# A minibinder against the methyltransferase RsmD

The binder covers a surface near the C-terminus of the bacterial 16S rRNA (guanine(966)-N(2))-methyltransferase RsmD, where an exposed strand, mixing hydrophobic and charged side chains, lies beside short loops. All structures and outcomes here are a model's predictions, with no laboratory measurement behind them.

Target sequence: MRITGGKFKGRALRFPSRSSSRPTTDFLREALFNLLGPQTEQSFLDLFAGSGSVGLEAASRGAKQIVFVEKNGKLIGVIRENVSLCGCSEQSRIIHDDIASALRALSDQSCRFDVIFADPPYGRGFIGQTLTALQSCPVMEKSGTLVLQHSVREPLPALPGTWFVADRRKYGENLLTFIRMDSA

Starting design, a helical minibinder of 69 residues: SELEAFVEELLRPFPDPRLREELRRLVEEARRYFTDDELANNLRAYQRRFGGNDEAFVAWFRDAVERVQ

Every mutation is in the binder, and residues numbered above 69 belong to the target. Each variant is built from and compared with the incumbent, the best design up to that point.

## Helices 2 to 4 along the strand

The first variant is Tyr33Ala/Asn41Ser/Arg48Leu. Tyr33 hydrogen-bonds through its backbone to the target's Arg168, Asn41 bonds to the backbone of Leu159, Pro160 and Trp163, and Arg48 forms a salt bridge with Asp182. These mutations are expected to weaken the complex, and the starting design stays. The model cannot place the variant reliably. Serine may be too short for the asparagine's bonds, and leucine cannot pair with an acid, but the effects are not separable.

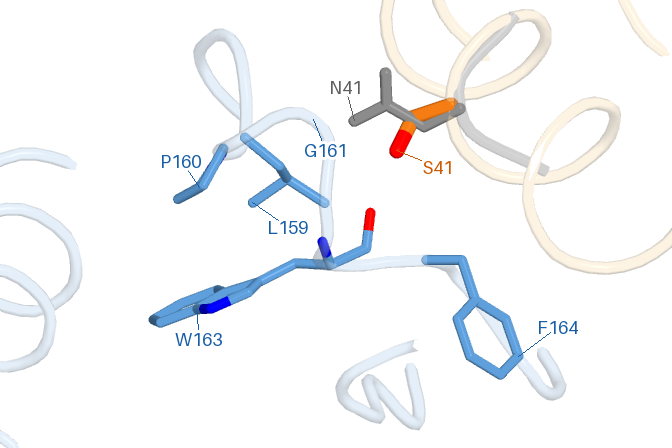
Asn41Ser laid onto the incumbent's pose near Leu159, Pro160 and Trp163, with the old side chain gray, the new one orange and target residues blue. In every panel, a dashed line is a polar contact in that particular model; the text follows the consensus of the predictions, so the two can differ.

In Tyr46Phe/Ala64Phe, the original tyrosine rests against the target's Phe164, while the alanine has no lasting contact. Next to the incumbent, this variant is predicted to bind far better, and it takes over. Phe46 still meets Phe164, Phe64 now lies across Val165, Ala166 and Asp167, and Asn41 also reaches Phe164. The added ring plausibly covers strand surface that alanine left bare, though losing the tyrosine hydroxyl may contribute too.

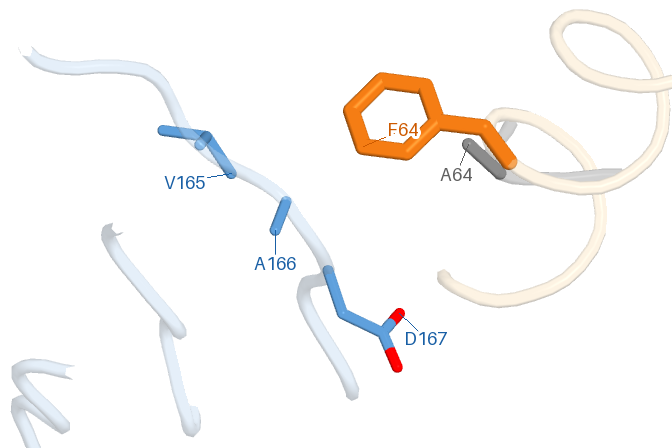
Ala64Phe beside the target's Val165, Ala166 and Asp167.

Arg67Asn replaces a helix 4 residue that forms a salt bridge with Asp167, bonds to the backbone of Ala166 and leans on Arg169 despite their like charges. The variant is predicted to bind far worse and is dropped. No dependable binding geometry emerges. Asparagine lacks both the reach and the charge of arginine, which probably costs more than relieving the repulsion gains.

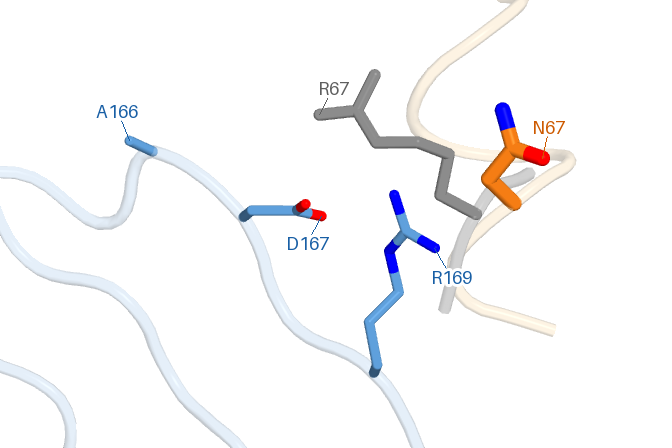
Arg67Asn laid onto the incumbent's pose near Ala166, Asp167 and Arg169.

## Helix 3 and its neighbors at Val165 and Asp167

Glu38Phe/Asn42Lys changes two helix 3 residues. Glu38 touches Val165 and pairs with Arg168, and Asn42 hydrogen-bonds to the Val165 backbone. Adding these mutations should make predicted binding far weaker, so neither is kept. The variant's placement is uncertain. Removing an acid and adding a base near Arg168 is likely unfavorable, and both side chains are bigger than those they replace.

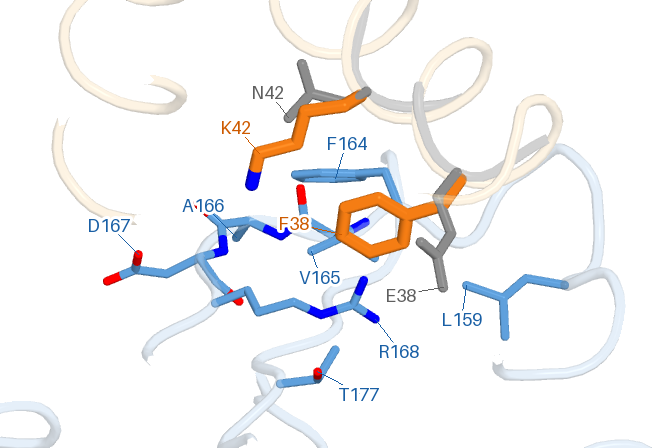
Glu38Phe and Asn42Lys laid onto the incumbent's pose near Phe164, Val165 and Arg168.

Tyr33His/Glu38Asp/Ala45Leu alters both Tyr33 and Glu38, which bond to Arg168, along with the alanine nestled against Phe164 and Asp182. The combination is expected to weaken the complex greatly and is set aside. The model finds no convincing fit. Aspartate keeps the charge but may fall short of Arg168, and leucine may crowd the alanine's space; histidine's share is unknown.

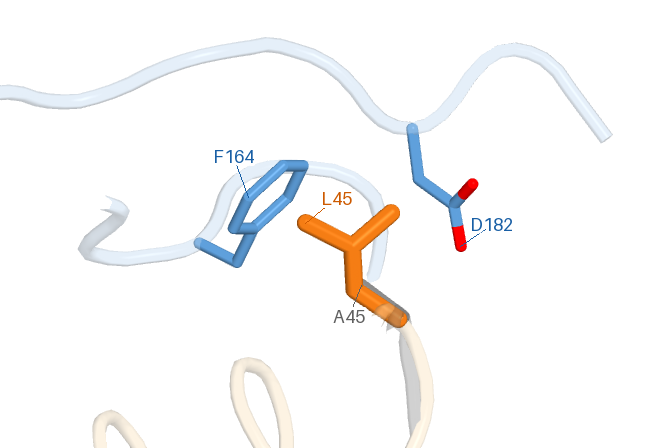
Ala45Leu laid onto the incumbent's pose beside Phe164 and Asp182.

Arg67Gln returns to the arginine that spans Ala166, Asp167 and Arg169. Compared with the incumbent, the variant's computed binding is far worse, and Arg67 stays. Its position on the target is unresolved. Glutamine is longer than asparagine but equally neutral, so the two results suggest that the salt bridge to Asp167, or arginine's full length, matters.

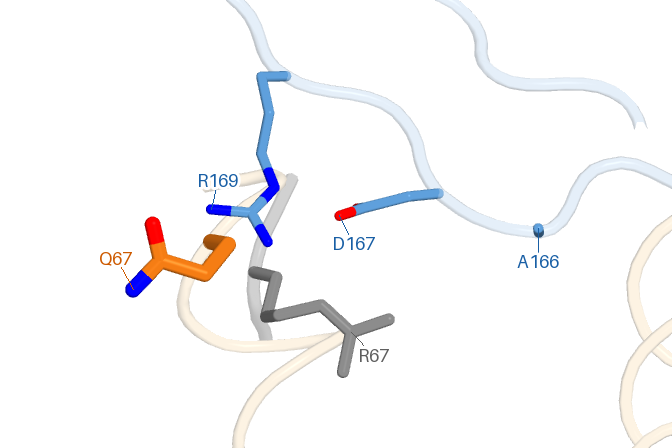
Arg67Gln beside the target's Ala166, Asp167 and Arg169.

## The ends of helix 3 and the strand's middle

In Asp37Glu/Asn41Asp, the original Asp37 only grazes Ala158, while Asn41 bonds to the backbone of Pro160 and Trp163 and touches Gly161 and Phe164. The variant is predicted to bind the target far worse and is discarded. No trustworthy complex is obtained. Aspartate has asparagine's shape but cannot donate side-chain hydrogen bonds, a likely problem near backbone carbonyls, although Glu37 is not tested alone.

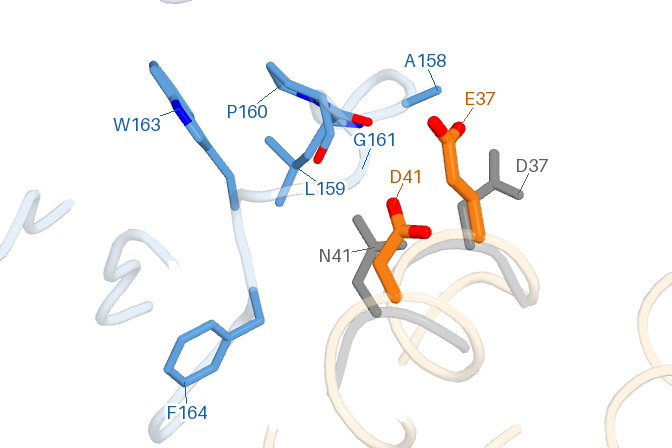
Asn41Asp and Asp37Glu laid onto the incumbent's pose along the target's Ala158 to Phe164.

Asn42Ile/Ala45Leu replaces the hydrogen-bond partner of the Val165 backbone and the small residue against Phe164 and Asp182. Adding this pair should make modelled binding much weaker, and the incumbent stands. The docking is again uncertain. Isoleucine has no polar group to offer the strand, and leucine may be too bulky; either could be responsible.

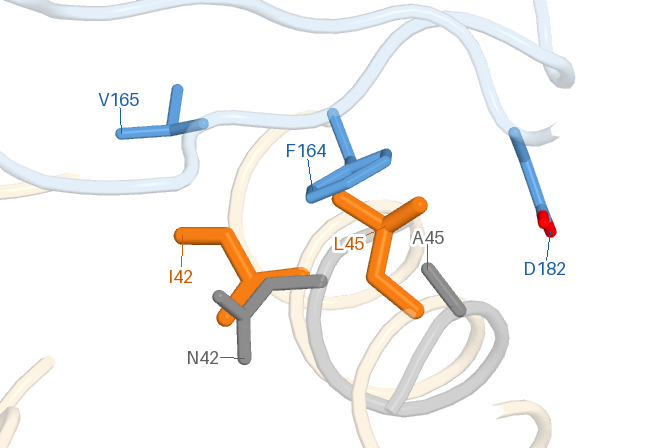
Ala45Leu and Asn42Ile laid onto the incumbent's pose near Phe164, Val165 and Asp182.

Phe64Asp exchanges the ring lying over Val165, Ala166 and Asp167 for an acid. This mutation is expected to weaken the complex sharply, so Phe64 remains. The model settles on no clear arrangement. Aspartate presumably gives up the hydrophobic cover while bringing a negative charge close to Asp167.

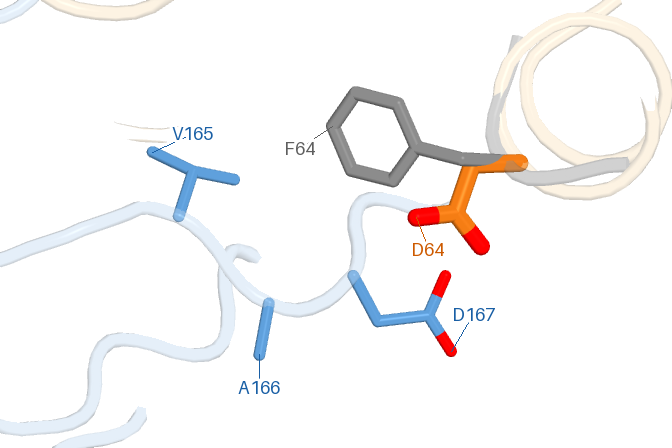
Phe64Asp laid onto the incumbent's pose beside Val165, Ala166 and Asp167.

## The binder's loop and the target's Arg168

Phe34Asp/Arg44Leu/Arg67Gln involves the loop phenylalanine that sits against Val165 and Arg168, an arginine that just brushes Gly161, and the partner of Asp167. Next to the incumbent, the variant is predicted to bind far worse and is not retained. It has no reliable placement. Arg67Gln alone already causes a large predicted loss, so little can be inferred about the other two mutations.

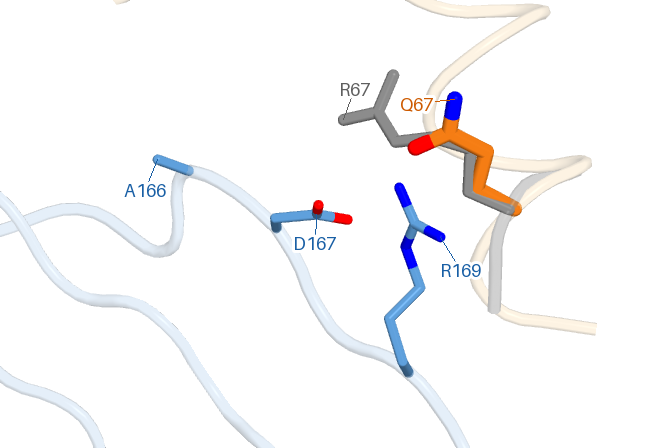
Arg67Gln laid onto the incumbent's pose near Ala166, Asp167 and Arg169.

Tyr33Glu/Phe34Gln replaces adjacent aromatic residues, the first bonded to Arg168 through its backbone and the second in contact with Val165 and Arg168. The variant binds far worse in the prediction and is dropped. How it would sit is unclear. Glutamate could in principle keep a backbone bond, so the likelier cost is lost aromatic bulk, either at the interface or within the binder's fold.

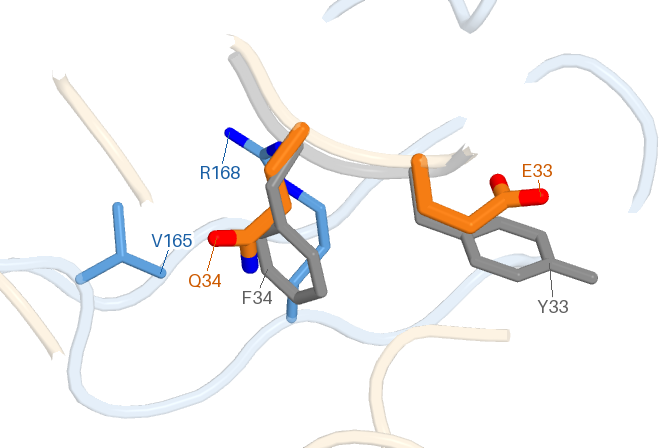
Phe34Gln and Tyr33Glu laid onto the incumbent's pose near Val165 and Arg168.

Phe34Leu/Glu38Ala/Asn41Leu changes two residues that contact both Val165 and Arg168, plus the asparagine bonded to Pro160 and Trp163. Adding these mutations should make computed binding far weaker, and none is carried forward. No credible fit appears. Alanine cannot form the salt bridge, nor leucine the side-chain hydrogen bonds, which suggests that nonpolar contact is a poor substitute here.

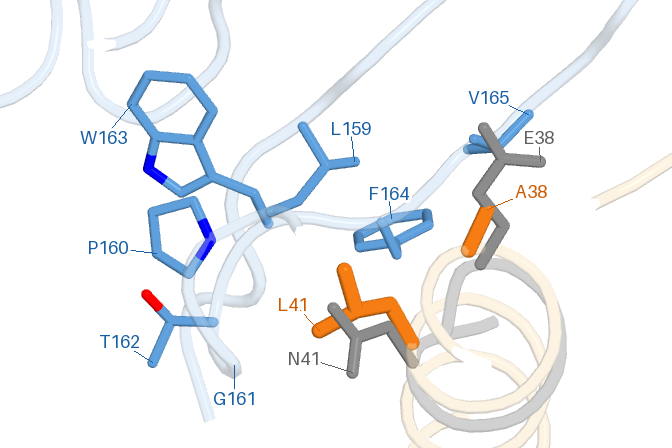
Asn41Leu and Glu38Ala laid onto the incumbent's pose along the target's Leu159 to Val165.

## From Phe164 to the flanks of the site

Phe46Ile replaces the ring that rests on the target's Phe164. The mutation is expected to strengthen the complex, and this variant becomes the incumbent. Ile46 makes only glancing contact with Phe164, so the contacts do not explain the gain. They do suggest that ring-to-ring contact is dispensable here.

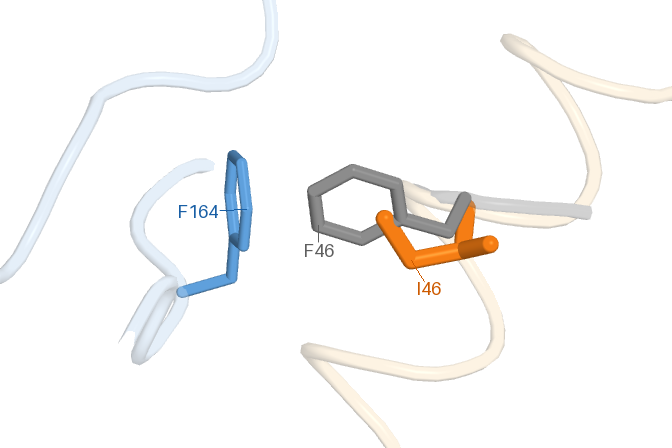
Phe46Ile beside the target's Phe164.

Glu38Tyr changes only the glutamate that touches Val165 and pairs with Arg168. Against the new incumbent, the variant is predicted to bind far worse, and Glu38 stays. The model cannot dock it with any certainty. The lost salt bridge and the ring's bulk are both plausible causes. Together with the earlier variants carrying phenylalanine, aspartate or alanine, this points to a need for both negative charge and suitable length.

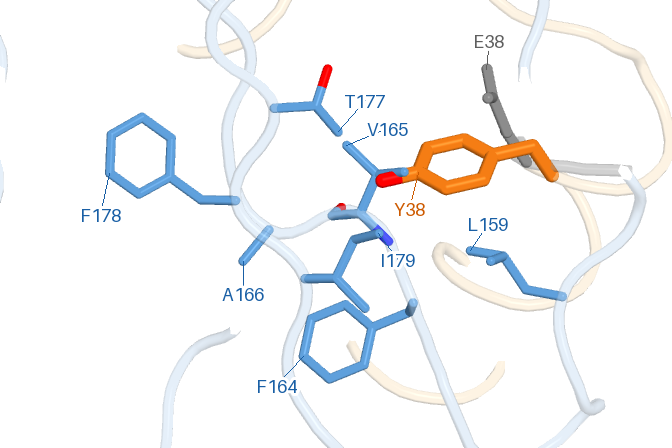
Glu38Tyr laid onto the incumbent's pose near Leu159, Val165, Thr177 and Ile179.

Next is Asp37Gln/Ala59Gly. In the current incumbent, Asp37 touches Ala158 and bonds to the Leu159 backbone, while Ala59 in helix 4 has no persistent target contact. The variant is predicted to bind far worse and is set aside. Gln37 keeps both interactions and Gly59 gains none, so the contacts leave the loss unexplained. Glycine tends to destabilize helices and might loosen the one bearing Phe64 and Arg67.

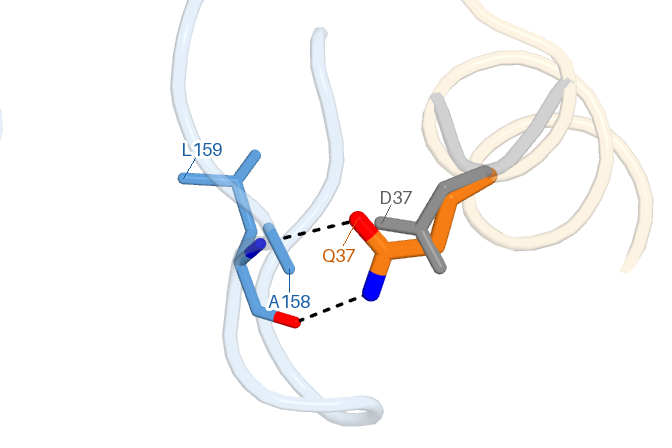
Asp37Gln beside the target's Ala158 and Leu159.

Tyr33Trp/Asp37Gln/Asn42Thr changes residues that hydrogen-bond to Arg168, Leu159 and Val165, respectively. Adding these mutations should make predicted binding tighter, and all three are kept. Trp33 preserves the backbone bond and also reaches Lys170. Gln37 still touches Ala158 but loses the Leu159 bond, and Thr42 maintains the bond to Val165. The larger ring may help, though no mutation is isolated. Gln37's presence here makes Gly59 the likelier cause of the previous loss.

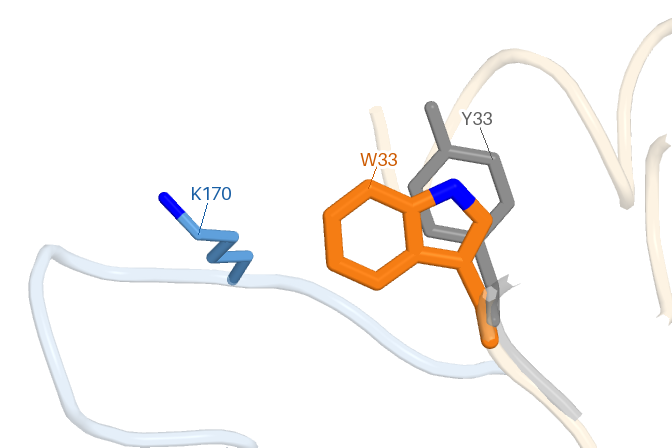
Tyr33Trp beside the target's Lys170.

## The whole interface

That variant is the best overall, with a confidently modelled interface and far better predicted binding than the start. It carries Tyr33Trp/Asp37Gln/Asn42Thr/Tyr46Ile/Ala64Phe.

Final sequence: SELEAFVEELLRPFPDPRLREELRRLVEEARRWFTDQELANTLRAIQRRFGGNDEAFVAWFRDFVERVQ

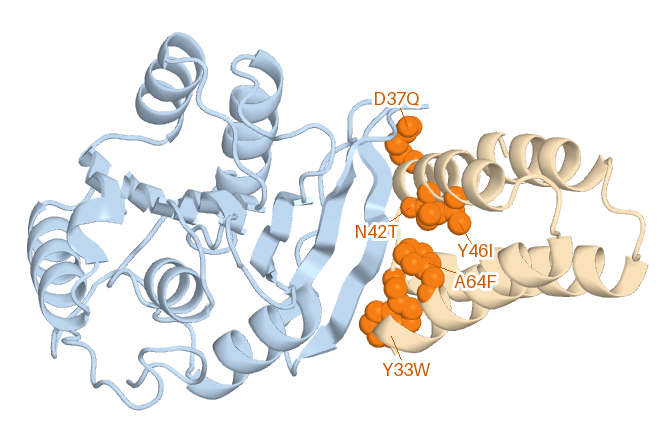
The final complex, with the target pale blue, the binder pale orange and the side chains that differ from the start as orange spheres.

The predictions favor a binder that covers the strand from Trp163 to Lys170 while matching its charges. The clearest requirements, backed by single mutations, are glutamate at binder position 38 for Arg168, arginine at 67 for Asp167, and a large hydrophobic residue such as phenylalanine at 64. At 46, isoleucine is preferred to phenylalanine.

Evidence from combined mutations is less certain. It favors aromatic residues at 33 and 34 near Arg168, asparagine at 41 and threonine or asparagine at 42 for the target's backbone, a small residue at 45, and arginine at 48 opposite Asp182. The predictions argue against neutralizing the salt bridges, placing an acid at 64 or replacing backbone-bonding side chains with nonpolar ones, and more tentatively against bulk at 45 or glycine within helix 4.